Side-chain requirements of a minibinder for peptidyl-tRNA hydrolase

This site on peptidyl-tRNA hydrolase poses a problem of mixed chemistry. Aliphatic and aromatic groups from helices, strands and loops lie beside basic side chains and exposed backbone, so a binder must cover nonpolar surface without stranding polar groups away from water. The binder examined here is a helical protein of 77 residues.

Target sequence: MKQVICMRHDLKMRRGKQIAQGAHASMAFLSDRLREKGAISLDDFSEVERTWLSAAFAKVCCRIDSEDELMEIHDKAVAAGLEVHLITDSGRTEFHGQPTRTCLAIGPDLAEKIDEITGHLQLL

Starting binder sequence: GSQELLQEALDEGEEGIKDLESEEGLKRAAAGLFYMMYLMHISPPSPRDVRRAQKVWKAWLEDPRLQKAVLDHLASV

Modelled complex:
């Protein structure tokens, strides 16, 4: 199992901004369920997700160089039925006030399924 | 670098979970947990780092106060 983050490198985000965006992406499958339910436990996760949470947290970050490339990966992951969380920064502190798609997370899920979509991408 | 930041996040998470009765402990644990999530994608964790992260995750799954503190952190960043 793994979780993959696709991070836009072309935006040249400052280190702290990149970390916060990536953390939002990685947390989204947990935080969305927590907001919906008010509290969560292991019962709120699939067997694949529970295995990832209890094991080594296998994690990969891939480089994306445009919004179009990011959205192509997003659309493929959605079409494959994978859990996908796209992060849009409001632009309030950067990007001159323009809402900006910065990264996404895929999974946690079986590595084979995710690799079909992201296996060609350069690591960050 | 990013490995040093990972160690800082793990330290913060572990120190925070020692005092979940206080607002400070909850905030530290939530921040540590938030940042370790991304930092482990870009800084390969050692088996020891994984065990440290698992301790913080277990505390989070078991404590609704820490769950709420993580949501508060997400809203602030």
């Amino acid at each position: 199992m793994k979780q993959v983050i696709c991070m836009r490198h072309d935006l040249k985000m400052r280190r702290g901004k990149q970390i916060a965006q990536g953390a939002h992406a990685s947390m989204a499958f947990l935080s969305d369920r927590l907001r919906e339910k008010g509290a969560i436990s292991l019962d709120d996760f699939s067997e694949v997700e529970r295995t990832w949470l209890s094991a080594a947290f296998a994690k990969v970050c891939c480089r994306i160089d445009s919004e179009d490339e990011l959205m192509e990966i997003h659309d493929k992951a959605v079409a494959a039925g994978l859990e996908v969380h796209l992060i849009t920064d409001s632009g309030r502190t950067e990007f001159h006030g323009q809402p900006t798609r910065t990264c996404l997370a895929i999974g946690p899920d079986l590595a084979e399924k995710i690799d079909e979509i992201t296996g060609h991408l350069q690591l960050l | 670098g990013s490995q040093e930041l990972l160690q800082e996040a793990l330290d913060e998470g572990e120190e925070g979970i020692k005092d979940l009765e206080s607002e400070e402990g909850l905030k530290r644990a939530a921040a540590g947990l938030f940042y370790m999530m991304y930092l482990m994608h870009i800084s390969p964790p050692s088996p020891r780092d994984v065990r440290r992260a698992q301790k913080v995750w277990k505390a989070w799954l078991e404590d609704p106060r820490l769950q709420k503190a993580v949501l508060d952190h997400l809203a602030s960043v």

All structures and binding effects are predicted by computation, and none comes from experiment. Each mutant is compared with the baseline, meaning the best design so far. Mutations always refer to the binder, and target residues are identified as such.

1. I42W replaces a helix 2 isoleucine that rests on C61, in a target strand. The mutation is expected to help and enters the baseline. The tryptophan finds no stable partner, so its own contacts do not explain the gain. Nearby adjustments may contribute: binder M37 reaches target F57 and binder H41 reaches target C61, although binder Y38 loses its hydrogen bond to target Q18.

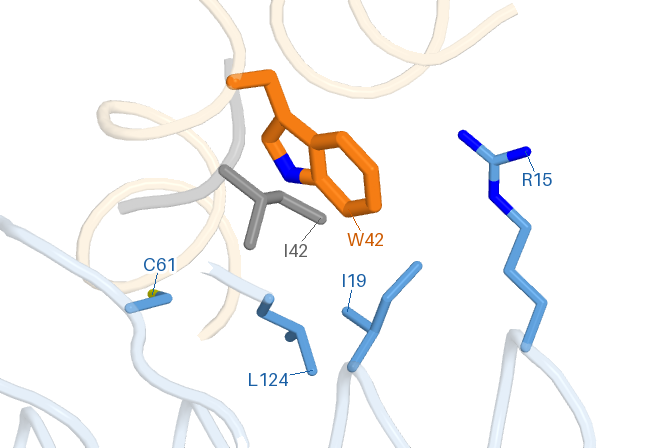
I42W near target R15, I19, C61 and L124, with the old side chain gray, the new one orange and target residues blue. Only one of the repeated predictions is pictured each time, with dashes for its possible hydrogen bonds; the discussion ignores those that don't recur across predictions.

2. F34W, Q54M and L61H are made together. Binder F34 lies against target A20, A23 and H24; binder Q54 hydrogen-bonds to the backbone of target L53 and A55; binder L61 touches target S41 and L42. The combination is expected to hurt greatly and is discarded. No reliable binding arrangement emerges. Crowding by the indole, lost hydrogen bonding and added polarity are all possible causes, but they cannot be separated.

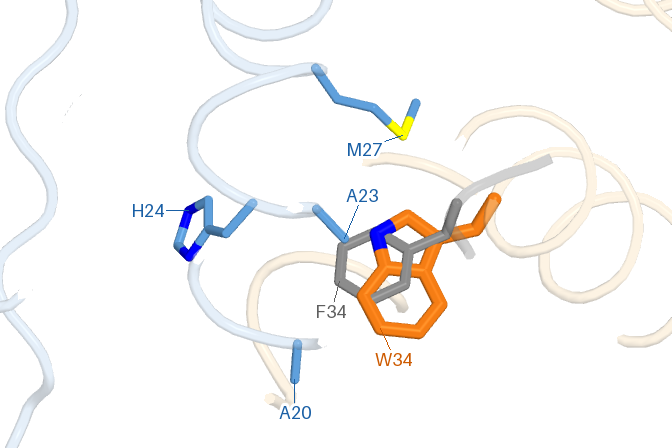
F34W beside target A20, A23, H24 and M27.

3. L74M changes a helix 4 leucine that touches target H24. It is expected to help and is carried forward. Methionine keeps that contact and extends to target M27 and S31, probably because its longer, unbranched chain can follow the face of the target helix.

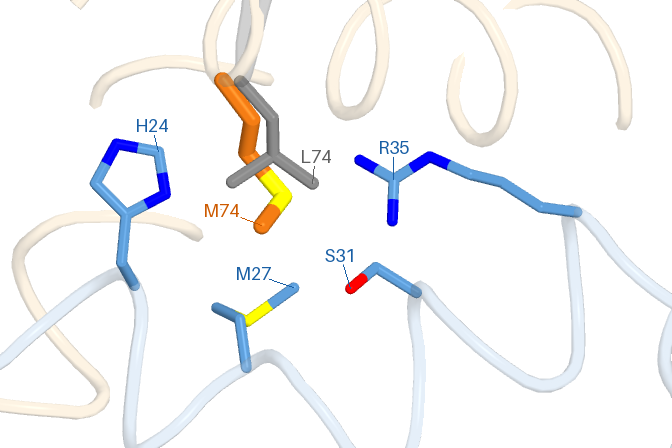
L74M with target H24, M27, S31 and R35.

4. L71D places a carboxylate where leucine lies against target S31, L34 and R35. This mutation is expected to hurt severely, and leucine stays. Aspartate forms a salt bridge with target R35 but gives up the leucine's packing. The ion pair apparently cannot repay the lost nonpolar contact and the cost of partly desolvating a charge.

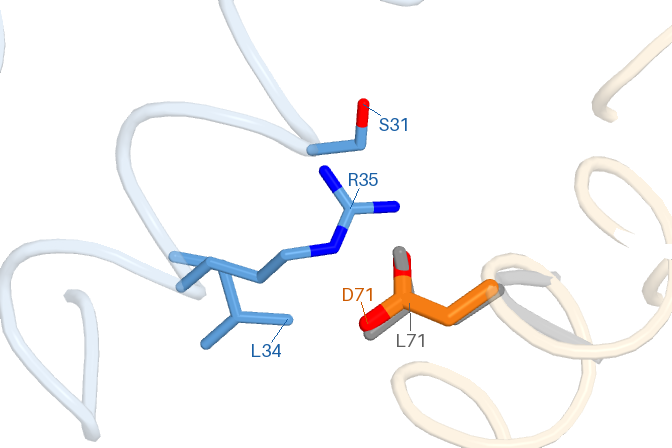
L71D with target S31, L34 and R35.

5. H41A removes a helix 2 imidazole that contacts target K59 and C61. Little change in binding is expected, so the baseline stands. Alanine still touches target K59, and binder W42 now meets target L124. The histidine ring seems to contribute little overall.

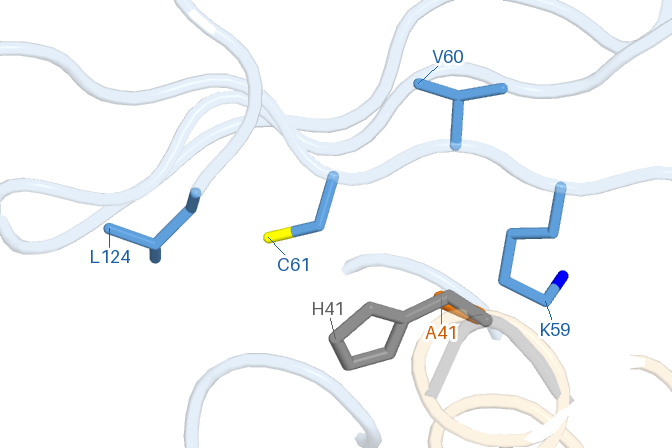
H41A near target K59, V60, C61 and L124.

6. F34S, M37K and L61P alter three nonpolar residues. Binder F34 contacts target A23, H24 and M27; binder M37 sits among target M27, W52 and F57; binder L61 meets target S41 and L42. Together they are expected to hurt greatly, and none is kept. The binder can no longer be placed with confidence. Lost hydrophobic surface, a buried lysine or a proline disrupting helix 3 could each be responsible.

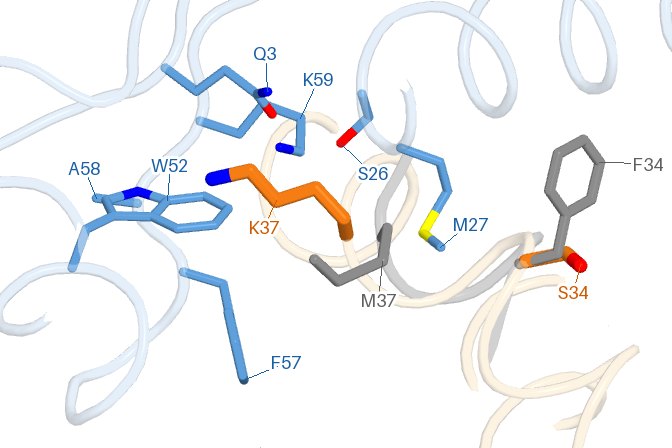
M37K and F34S, overlaid on the earlier design's pose, near target S26, M27, W52, F57 and K59.

7. H41A returns with W57M and W60F. The histidine touches target K59 and C61; on helix 3, binder W57 contacts target L30, L53 and F57, and binder W60 contacts target I40. This mutant is expected to help and becomes the baseline. Binder M57 retains the tryptophan's partners, F60 spans target L30, L34 and I40, and A41 meets target K59 and V60. Because H41A alone is neutral, the gain plausibly reflects a better fit of the smaller helix 3 side chains, though neither is tested separately.

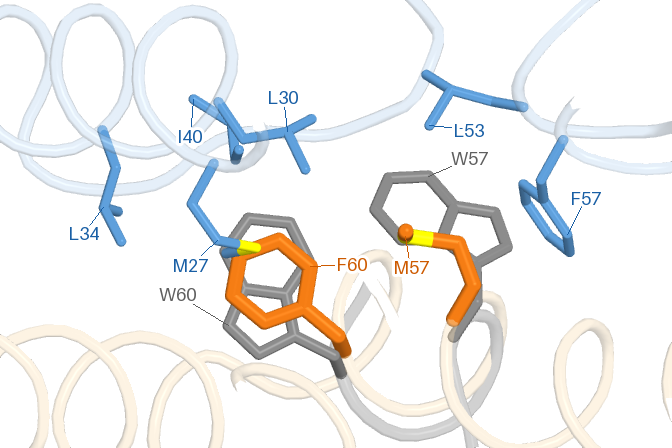
W57M and W60F among target M27, L30, L34, I40, L53 and F57.

8. F60V, L71D and M74L all face the same target helix. Binder F60 covers target L30 and L34 along with the loop residue I40; binder L71 covers target S31, L34 and R35; binder M74 covers target H24, M27 and S31. The set is expected to hurt badly and is dropped. Valine makes no lasting contact, leucine falls short of target S31, and aspartate again pairs with target R35. Given mutant 4, L71D could explain much of the loss.

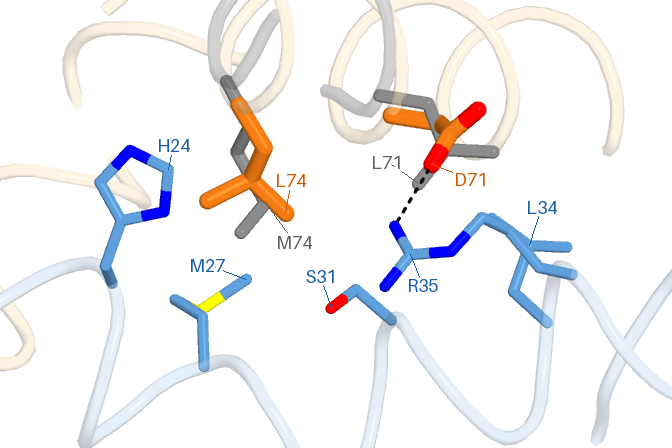
M74L and L71D along target H24, M27, S31, L34 and R35.

9. L39F enlarges a helix 2 residue that leans on target I19. It is expected to make no appreciable difference and is not adopted. Phenylalanine touches the same isoleucine and nothing more, which suggests that the ring has little extra surface to bury.

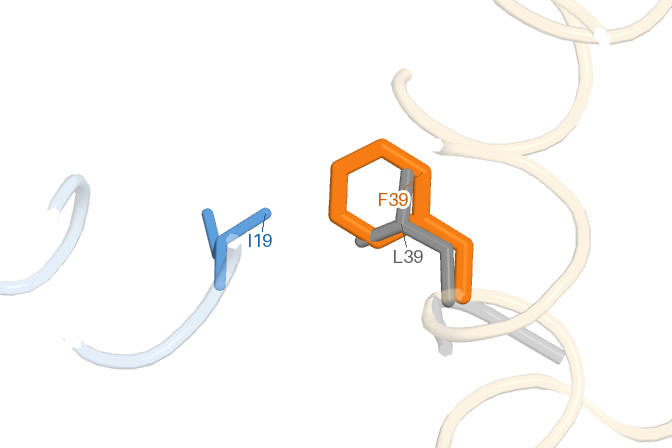
L39F beside target I19.

10. F34R substitutes a cation for the ring lying on target A20, A23 and H24. The change is expected to hurt, so phenylalanine remains. Arginine contacts target A23 and M27, while the hydrogen bonds from binder Y38 to target Q18 and from the binder M37 backbone to target S26 disappear. A flexible, charged side chain probably suits this alanine-lined patch poorly.

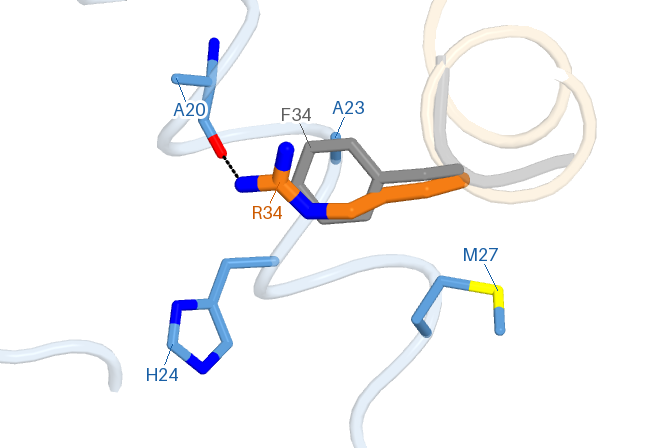
F34R with target A20, A23, H24 and M27.

11. M40V shortens a helix 2 side chain that contacts F57 in a target loop. The expected effect is negligible, and the baseline is unchanged. Valine touches target K59 instead, so one modest contact may simply replace another.

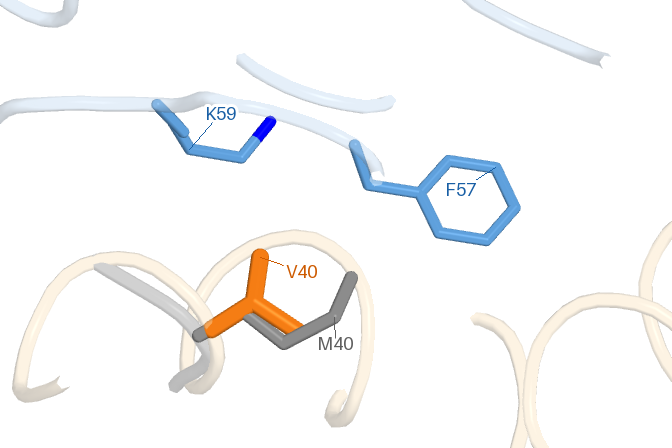
M40V with target F57 and K59.

12. F34D, M37W and A53S are combined. Binder F34 rests on target A20, A23 and H24, binder M37 on target S26, M27 and W52, and binder A53 on target F57. These mutations are expected to hurt greatly and are set aside. Tryptophan keeps the methionine's partners and adds packing against target F57 and K59, and serine still meets target F57, but aspartate only grazes target A23 and M27. Charge at binder position 34 is a likely cause, in keeping with mutant 10, although the other mutations may share the blame.

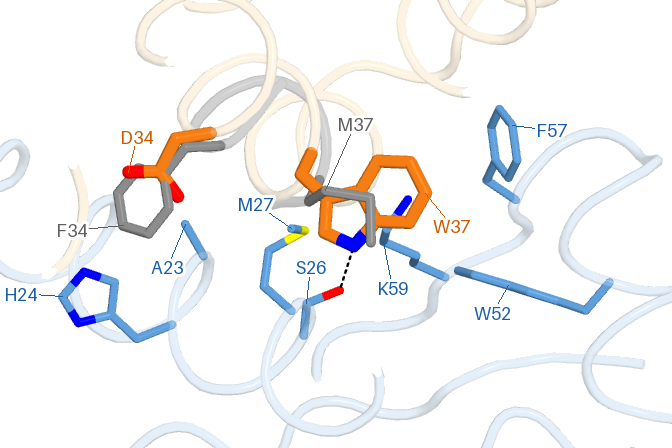
M37W and F34D near target A23, H24, S26, M27, W52, F57 and K59.

13. Q54R replaces a helix 3 glutamine that hydrogen-bonds to the backbone of target S54 and A55 and lies against target F57. It is expected neither to help nor to hurt, and glutamine is retained. Arginine preserves the bond to target S54 and packs against target A55 and F57. Either long polar side chain appears able to serve this loop.

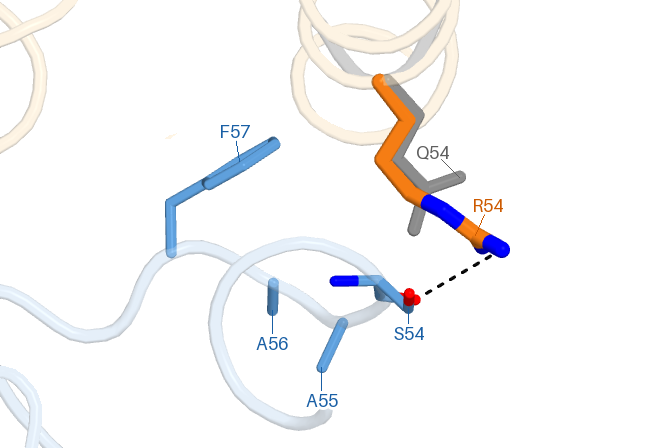
Q54R beside target S54, A55, A56 and F57.

14. F34M, A41I and A53I exchange one nonpolar residue for another at each site. In the baseline, these positions contact target A20, A23 and H24, target K59 and V60, and target F57, respectively. Binding is expected to stay about the same, and the baseline holds. Methionine keeps target A23 and H24, binder I41 adds target C61, and binder I53 remains on target F57. Position 34 may need hydrophobicity more than aromaticity, unless the isoleucines mask a loss.

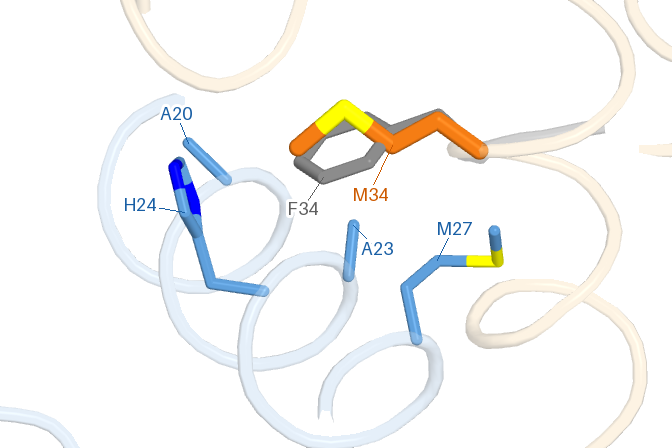
F34M with target A20, A23, H24 and M27.

15. F34D is joined by Y38A and V70L. Binder F34 covers target A20, A23 and H24, and binder V70 merely brushes target M27. Binder Y38 nestles among target I5, M7, I19, G22, A23 and C61 and hydrogen-bonds to target Q18. The mutant is expected to hurt severely and is not kept. Leucine settles onto target M27, but alanine reaches only target A23 and aspartate makes just glancing contact. Losing both rings probably strips the center of the interface, with their individual shares unknown.

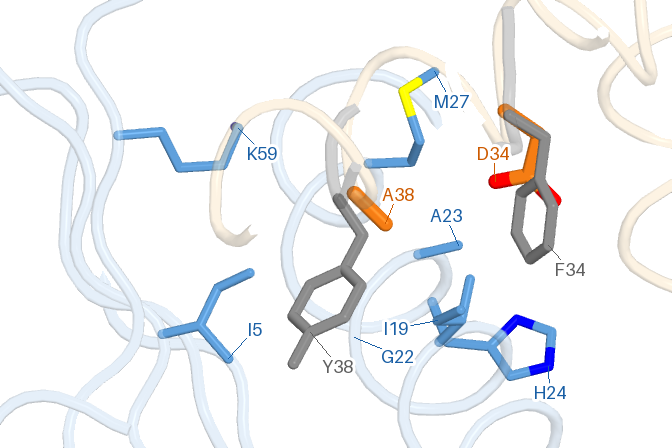
Y38A and F34D among target I5, I19, G22, A23, H24 and M27.

16. L39I moves the branch point of the side chain resting on target I19. No meaningful change is expected, and leucine stays. Isoleucine hardly reaches target I19, and binder W42 trades target R15 and I19 for target L124. Together with L39F, this suggests that these contacts are peripheral.

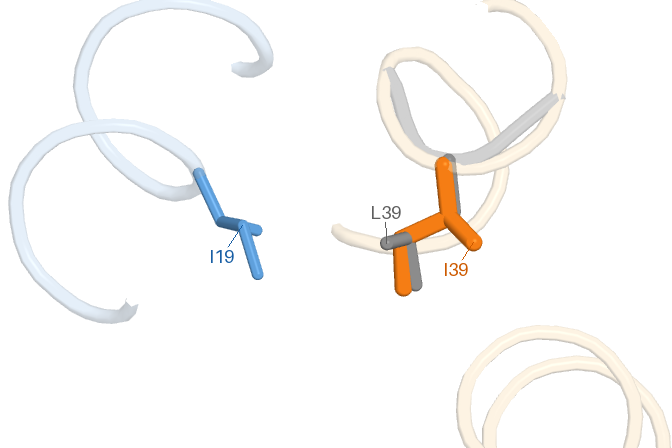
L39I beside target I19.

The best design overall is mutant 7, which carries H41A, I42W, W57M, W60F and L74M. It is predicted to bind far better than the starting design, and its interface is modelled with confidence.

Final binder sequence: GSQELLQEALDEGEEGIKDLESEEGLKRAAAGLFYMMYLMAWSPPSPRDVRRAQKVMKAFLEDPRLQKAVLDHMASV

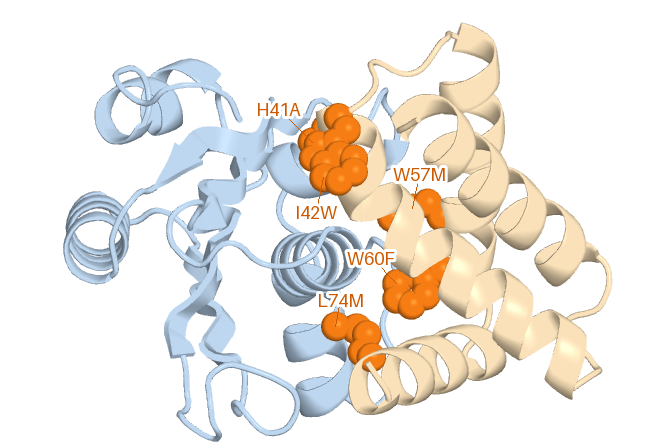
The final complex, with the target pale blue, the binder pale orange and side chains that differ from the start as orange spheres.

The predictions favor a binder that covers the target helix running through I19, A23, M27 and L34 with fitted, uncharged side chains. On binder helix 2, this means a hydrophobic residue at position 34, methionine at 37, and tyrosine at 38, which combines broad packing with a hydrogen bond to target Q18. The case for the last two rests on contacts and combined mutants. Tryptophan is preferred to isoleucine at 42, for unclear reasons. On helix 3, the M57 and F60 pair is favored over two tryptophans, with a long hydrogen-bond donor at 54 facing the target loop backbone. On helix 4, the preference is for leucine at 71 and methionine at 74.

Binder positions 39, 40 and 41 tolerate the nonpolar replacements tried. The predictions argue against charge at 34, against removing several large hydrophobic side chains at once, and against aspartate at 71, even though it forms a salt bridge with the target.